Engineer: The target is an OmpR/PhoB-type domain-containing protein from Ktedonobacterales.

Target sequence: MIVSYEDVAQSRPQKHSVSVIGIRWNAKRRTIVIGDRTVTLTPTEYHLLCSLQYGVPITYTDLVRTVYNCALDEKVRIMLDKHIDRIRGKIRGSGIYVYCVLTYGYLLFDELLPEEEG

Starting nanobody, numbered sequentially: EVQLVESGGGLVRAGGSLRLSCAASLRLDEYGRVIMGWFRQDPGKEREFVAAIRWRSGRTSYPDSVKGRFTISKDNARNAVYLQMNNLKPEDTAVYYCAVFLLDPGTNIAPEYWGQGTQVTVSS

Predicted structure:
């Protein structure tokens, strides 16, 4: 049993929001890396995926407000669904999924989470 | 069809604690991709996420509004989740719903199942 932080380079743990394990984010390039795969996203796609990064269901209303800065209506909902479909196409086969929670919103899920047992 | 039965709601003073329970009718450990959780709703508003647990891994998630005060846990043998709510505030007053999401990667759809809801009232 060893407790040692005396000579640790003084890299303070970032007080960060916990993101989905298995995704590396590059905001400048708007890219994500999943395993060996690099995916380039449009600004809107990147913002949407970032809004889902914590692996919790987010309502349609909150996603639209956060990403599109507007209220939810029928046309905006269709636009949201289309952007999600584009993201799904770009990440297909990666082990990362965006699920539709029918009457609620969207959910990002990582099948390769380190906490899963073998 | 998954049926969910919530219990444990009630009236409590600010600063108090409550523990909610939710039991599912089917064994959830037989499914690969299950998320179970708690949501709450004020009249006229959409349901707000409160807590979730990934059934297989046990990994939990919370919004900032309850983090540090609420804890979700599971009991595999009882097919149940619990929500321990500490340091309750009047703004926590709501109907609390238990939910199960059965994630289907083949369709990218997560069928959702909801309980009947249990009232939590926090008085000043």
């Amino acid at each position: 049993m060893i407790v040692s932080y005396e000579d640790v380079a003084q890299s303070r743990p970032q007080k960060h929001s916990v993101s989905v394990i298995g995704i590396r984010w590059n905001a400048k390039r708007r890219t994500i890396v999943i395993g060996d795969r690099t995916v380039t996203l449009t600004p809107t796609e990147y913002h949407l995926l970032c809004s889902l990064q914590y692996g919790v269901p987010i309502t349609y209303t909150d996603l639209v407000r956060t990403v599109y800065n507007c209220a939810l209506d029928e046309k905006v909902r269709i636009m949201l669904d289309k952007h999600i479909d584009r993201i799904r196409g770009k990440i297909r086969g990666s082990g990362i999924y965006v699920y539709c929670v029918l009457t609620y919103g969207y959910l990002l899920f990582d099948e390769l989470l380190p906490e899963e047992e073998g | 069809e998954v049926q969910l039965v919530e219990s444990g709601g009630g009236l409590v003073r600010a600063g108090g604690s409550l523990r909610l329970s939710c039991a599912a009718s089917l064994r959830l450990d037989e499914y690969g991709r299950v998320i179970m959780g708690w949501f709450r709703q004020d009249p006229g508003k959409e349901r707000e996420f409160v807590a979730a647990i990934r059934w297989r891994s046990g990994r939990t998630s919370y919004p900032d509004s309850v983090k540090g005060r609420f804890t979700i846990s599971k009991d595999n043998a009882r097919n149940a989740v619990y929500l321990q709510m500490n340091n309750l505030k009047p703004e926590d007053t709501a109907v609390y719903y238990c939910a199960v999401f059965l994630l289907d990667p083949g369709t990218n759809i997560a069928p959702e199942y909801w309980g009947q809801g249990t009232q939590v009232t926090v008085s000043s």

Analyst: All structures and binding effects here are computed, and only experiments could confirm them.

Engineer: The first candidate is Ser57Asn/Ile109Tyr. In the binder, CDR2's Ser57 touches target Glu115, and CDR3's Ile109 rests on target Leu102.

Analyst: Predicted binding is unchanged, so the starting design remains the template. Asn57 only grazes target Leu113, Pro114 and Glu116, while Tyr109 trades Leu102 for Cys100, apparently an even exchange overall.

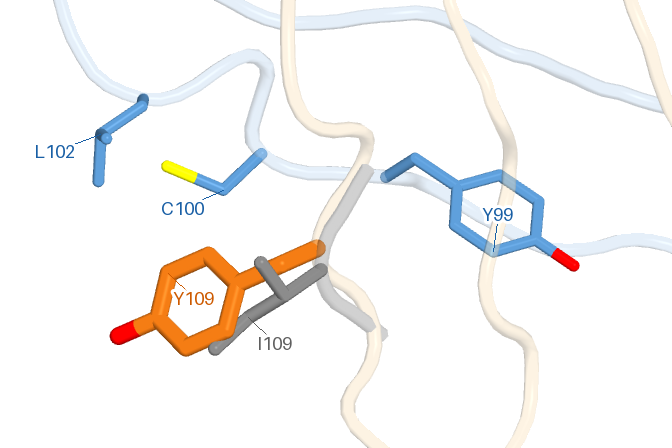
Ile109Tyr near target Tyr99, Cys100 and Leu102, with the old side chain gray, the new orange and the target blue. These views use one predicted model apiece and draw its polar contacts as dashes; only those that persist from model to model count as bonds in the text.

Engineer: What about Arg33Lys in CDR1? The arginine forms a salt bridge with target Glu111.

Analyst: It is predicted to be tolerated, but isn't kept. Lysine touches target Phe109 and Glu111 without the bridge, which therefore seems dispensable.

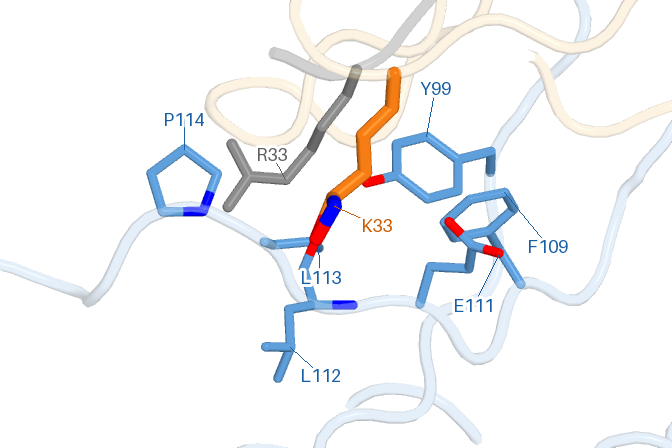
Arg33Lys beside target Tyr99, Phe109, Glu111 and Leu113.

Engineer: Next is Arg59Ser/Glu112Met. CDR2's Arg59 touches target Leu113. CDR3's Glu112 lies against target Val101 and Thr103, hydrogen bonding to the Leu102 and Thr103 backbone and the Thr103 side chain.

Analyst: The template stays, with predicted binding unchanged. The binder repositions, Ser59 meeting target Val20 and Met112 meeting Val101 and Tyr104. Nonpolar contact may offset the lost hydrogen bonds.

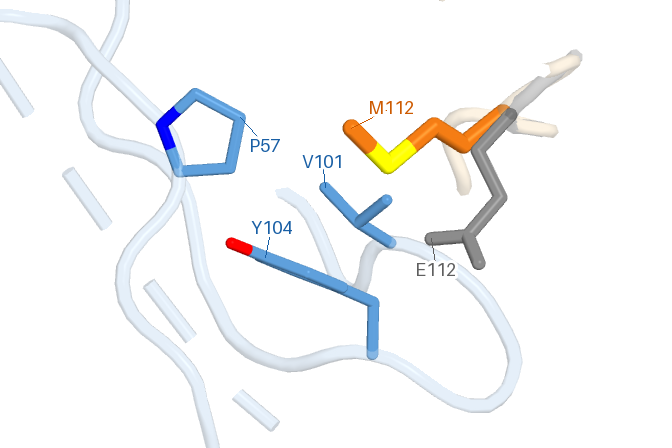
Glu112Met near target Pro57, Val101 and Tyr104, with the old binder laid onto the new pose.

Engineer: And Glu112Gln alone, at that same site beside target Val101 to Thr103?

Analyst: Also predicted to be tolerated, and not adopted. Glutamine still reaches target Val101 and hydrogen bonds to Thr103 and the Leu102 backbone, suggesting that the negative charge is unnecessary.

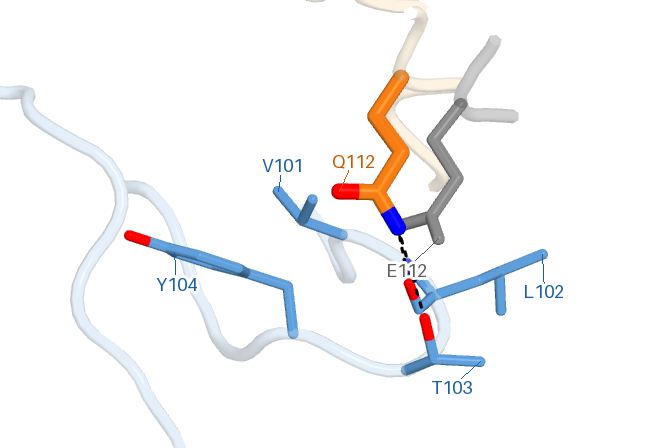
Glu112Gln with target Val101, Leu102, Thr103 and Tyr104.

Engineer: How does Arg59His/Phe101Trp fare? Arg59 touches target Leu113, and CDR3's Phe101 sits against target Pro57 and Val101.

Analyst: Predicted binding is reduced, and the pair is dropped. The complex is too uncertain to read contacts from. Tryptophan may crowd the phenylalanine's site, though histidine could also be responsible.

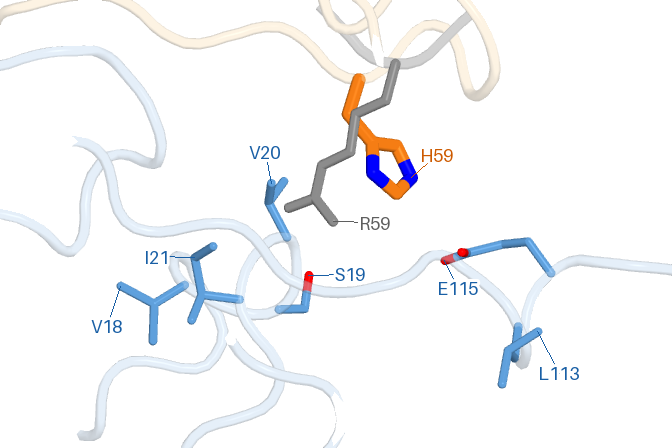
Arg59His near target Ser19, Val20, Ile21 and Leu113.

Engineer: What does Ile109Trp do, replacing the isoleucine on target Leu102?

Analyst: It is predicted to be advantageous and becomes the template. Tryptophan covers both target Cys100 and Leu102, where isoleucine and tyrosine each reach only one, so its broader ring plausibly helps. The binder also resettles: its Arg33 leaves target Glu111 to hydrogen bond with Tyr99 and touch Leu113.

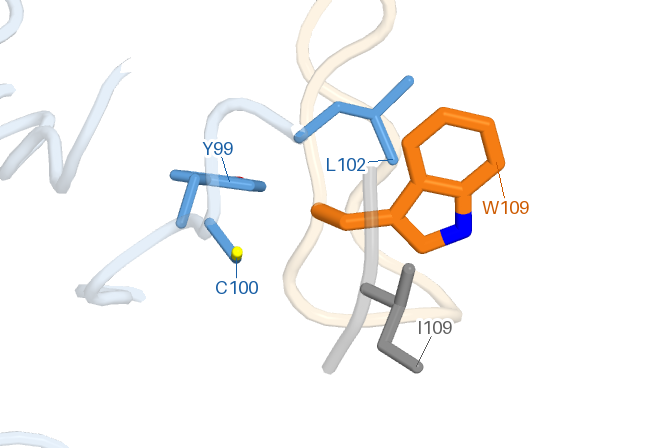
Ile109Trp with target Tyr99, Cys100 and Leu102.

Engineer: Now Trp109Asp/Glu112Asn. Trp109 spans target Cys100 and Leu102, while Glu112 touches Val101 and bonds to the Thr103 backbone.

Analyst: Predicted binding is sharply reduced, so the template holds. In a shifted pose, Asp109 keeps only target Leu102, and Asn112 bonds to that residue's backbone but loses Val101. A charge against a nonpolar surface and a shorter reach could both contribute.

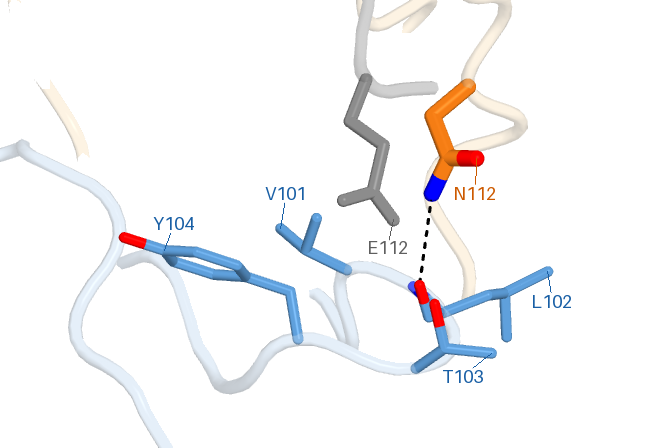
Glu112Asn beside target Val101, Leu102, Thr103 and Tyr104.

Engineer: Consider Phe101Val/Leu103Gln in CDR3. Phe101 contacts target Pro57 and Val101, and Leu103 nestles among target Tyr99, Leu107 and Phe109.

Analyst: This is predicted to be severely damaging and is discarded. No reliable arrangement emerges. Shrinking one hydrophobic side chain and making the other polar probably undermines the nonpolar core of the interface.

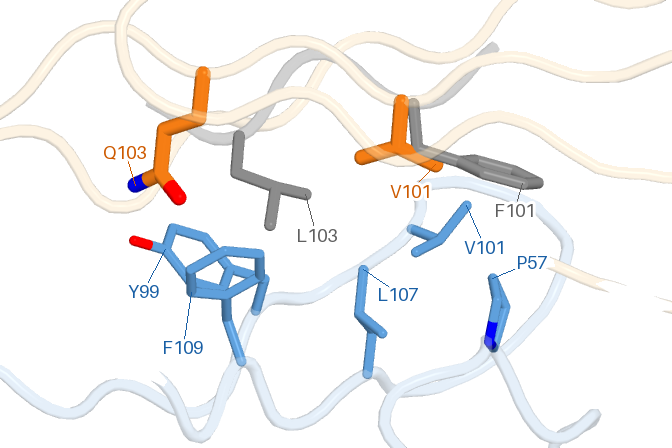
Phe101Val/Leu103Gln laid onto the earlier pose, with target Pro57, Tyr99, Val101, Leu107 and Phe109.

Engineer: What about Arg59Phe/Thr60His in CDR2? Arg59 now touches target Tyr5 and forms salt bridges with Asp7, Asp110 and Glu111. Thr60 brushes target Tyr5 and Glu6.

Analyst: The pair is set aside, with predicted binding greatly reduced. The binder moves, Phe59 meets target Val20, and His60 finds no stable partner. Losing the salt bridges may matter; they are absent from the starting design, where serine is tolerated. Histidine's share is unknown.

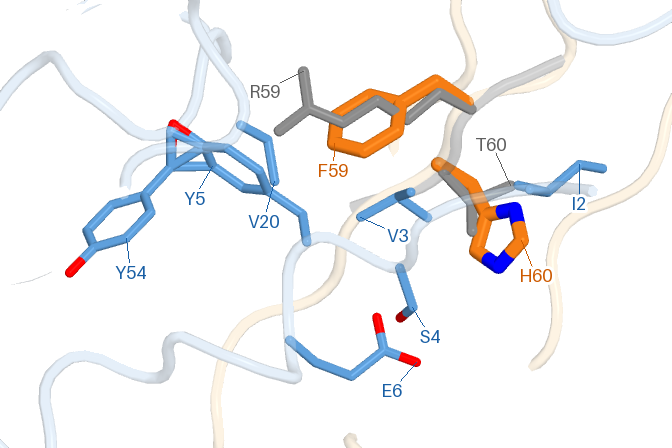
Arg59Phe/Thr60His near target Tyr5, Glu6, Val20 and Tyr54, with the old binder laid onto the new pose.

Engineer: Then Ser61Asn/Leu103Tyr? CDR2's Ser61 hydrogen bonds to the target's Tyr54 backbone, and Leu103 sits among target Tyr99, Leu107 and Phe109.

Analyst: Predicted binding is heavily reduced, with no dependable model of the complex, so neither change is kept. Tyrosine may be too bulky for the leucine's niche, or asparagine may disrupt the serine's bond.

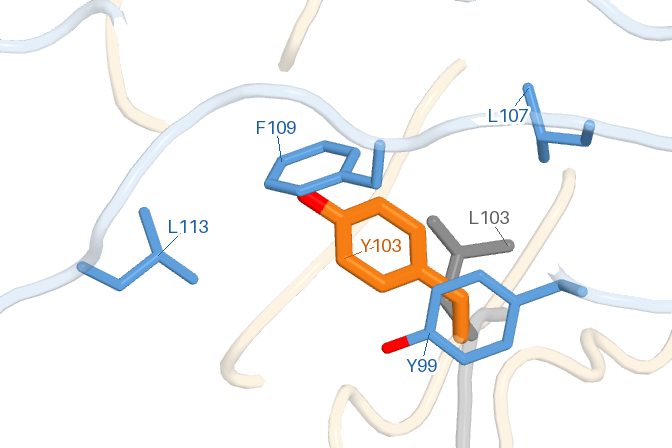
Leu103Tyr laid onto the earlier pose, with target Tyr99, Leu107, Phe109 and Leu113.

Engineer: Next is Asn108Pro in CDR3. The asparagine touches target Arg88, and its backbone hydrogen bonds to Arg88 and the Cys100 backbone.

Analyst: It is predicted to be very damaging and isn't retained. Proline preserves those contacts, so they don't explain the result. Its rigid ring may reshape the loop: the binder shifts, and its Arg33 leaves target Tyr99 and Leu113 for Glu111.

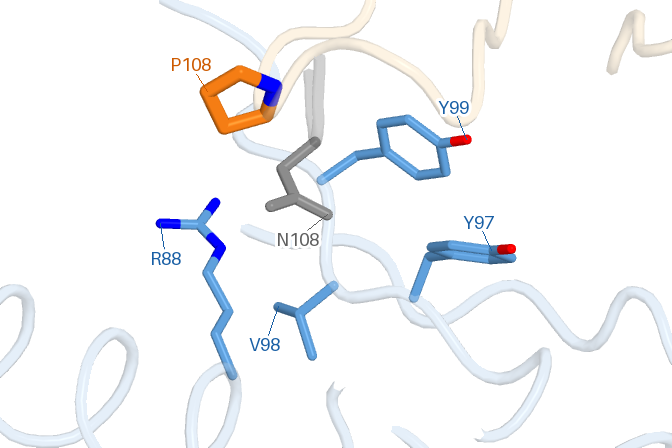
Asn108Pro with target Arg88, Tyr97, Val98 and Tyr99.

Engineer: And Gly32Asp/Asn108Leu? CDR1's Gly32 only skims target Leu113, and Asn108 has those links to target Arg88 and Cys100.

Analyst: Predicted binding is improved, making this the new template. Asp32 rests against target Leu113. Leu108 keeps the backbone bonds and Arg88 contact while adding Tyr97, whose ring suits a nonpolar neighbor. Either change could supply the gain.

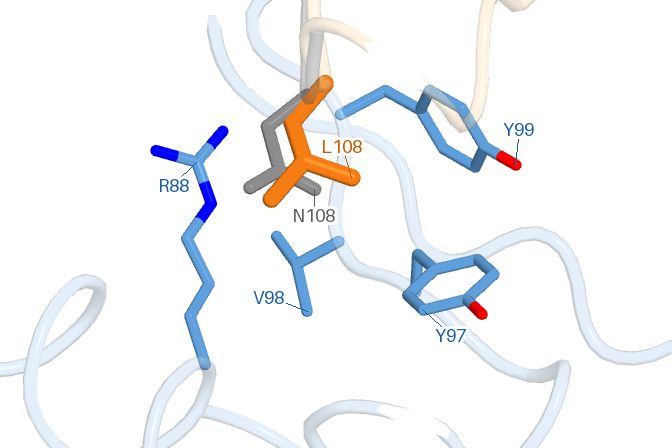
Asn108Leu with target Arg88, Tyr97, Val98 and Tyr99.

Engineer: What happens with Glu112Ala? The glutamate touches target Val101 and bonds to Thr103's backbone and side chain.

Analyst: Predicted binding is much reduced, and glutamate stays. Alanine scarcely reaches target Val101, the hydrogen bonds vanish, and the binder slips. With glutamine and methionine tolerated earlier, and asparagine part of a damaging pair, length seems more important than charge.

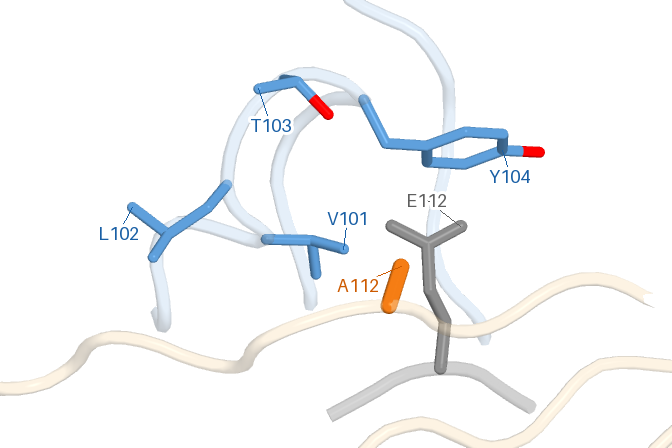
Glu112Ala beside target Val101, Leu102, Thr103 and Tyr104.

Engineer: How about Asp29Phe? This CDR1 aspartate has no lasting contact with the target.

Analyst: The change is predicted to be strongly damaging and is left out. Phenylalanine makes no lasting contact either, so the cause is unclear. An altered loop might explain why the binder moves, losing contacts with target Tyr54, Ile21 and Tyr97.

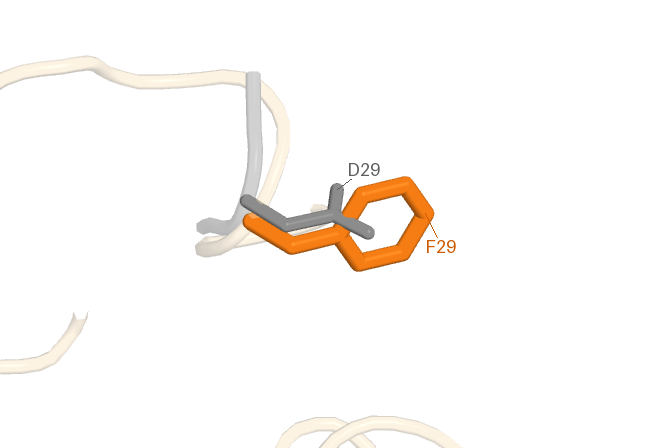
Asp29Phe with the old binder laid onto the new pose and no target residue close enough to draw.

Engineer: Now Ile35Leu/Ala52Gln. CDR1's Ile35 lies against target Leu107 and Phe109, and CDR2's Ala52 just brushes target Val56.

Analyst: The template stands, as predicted binding is reduced. Gln52 touches target Val56 and bonds to the Gly55 backbone, but Leu35 loses Phe109. The binder shifts, pulling its Asp32 and Arg33 off target Leu113. Those losses seem to outweigh the added bond.

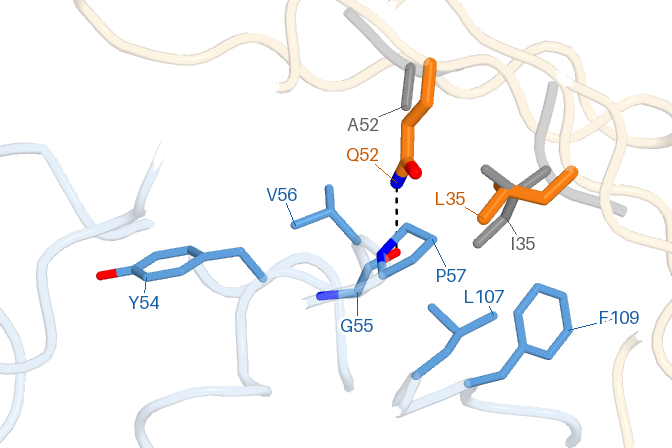
Ile35Leu/Ala52Gln with target Gly55, Val56, Leu107 and Phe109.

Engineer: And Trp109Arg/Pro111Tyr in CDR3? Trp109 now only grazes target Tyr99 and Cys100, and Pro111 has no consistent partner.

Analyst: The pair is predicted to be tolerated, leaving the template in place. Despite some repositioning, Arg109 grazes the same residues and Tyr111 stays free. Tryptophan's direct contact appears to matter little in this template.

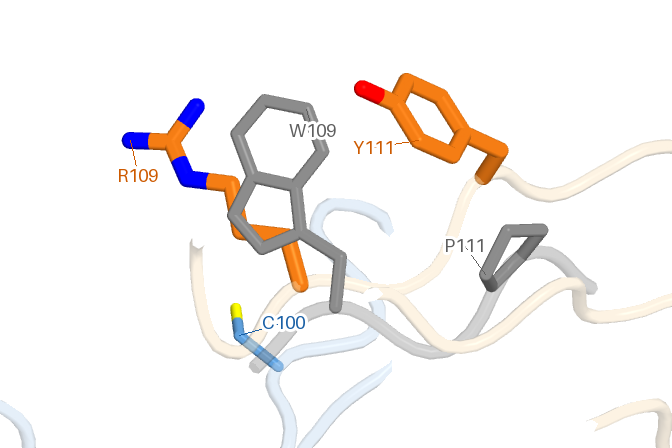
Trp109Arg/Pro111Tyr with target Cys100.

Engineer: Which design is best overall?

Analyst: The one carrying Gly32Asp/Asn108Leu/Ile109Trp. Its predicted binding is greatly improved over the start, and its interface is modelled with confidence.

Final sequence: EVQLVESGGGLVRAGGSLRLSCAASLRLDEYDRVIMGWFRQDPGKEREFVAAIRWRSGRTSYPDSVKGRFTISKDNARNAVYLQMNNLKPEDTAVYYCAVFLLDPGTLWAPEYWGQGTQVTVSS

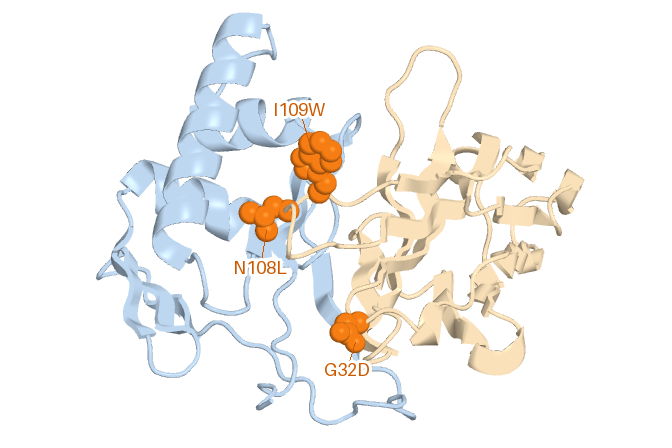
The final complex, target pale blue and binder pale orange, with side chains that differ from the start as orange spheres.

Engineer: So what does this target want from a binder?

Analyst: The predictions favor close nonpolar coverage of its strands. Binder Ile35 and Leu103 cover target Leu107 and Phe109, Phe101 meets Pro57 and Val101, and Pro105 meets Tyr97 and Tyr99. Framework Phe39, Phe49 and Trp114, never varied, extend this over target Val56, Pro57 and Tyr104.

Binder positions 108 and 110 pair backbones with target Cys100. Leucine at 108 is favored together with aspartate at 32, and tryptophan at 109 is the only change predicted to help by itself, though it later appears replaceable. Position 112 suits a long side chain reaching target Val101, charged or not. Binder Arg54 and Arg59 complement the acidic target Asp110 and Glu111, while Arg33 bonds to target Tyr99.

The predictions argue against proline at binder position 108, a short residue at 112 and phenylalanine at 29. On the less certain evidence of paired changes, they also discourage altering the size or polarity of binder Phe101 and Leu103, reshaping Ile35, putting aspartate at 109, or removing Arg59 once it forms salt bridges.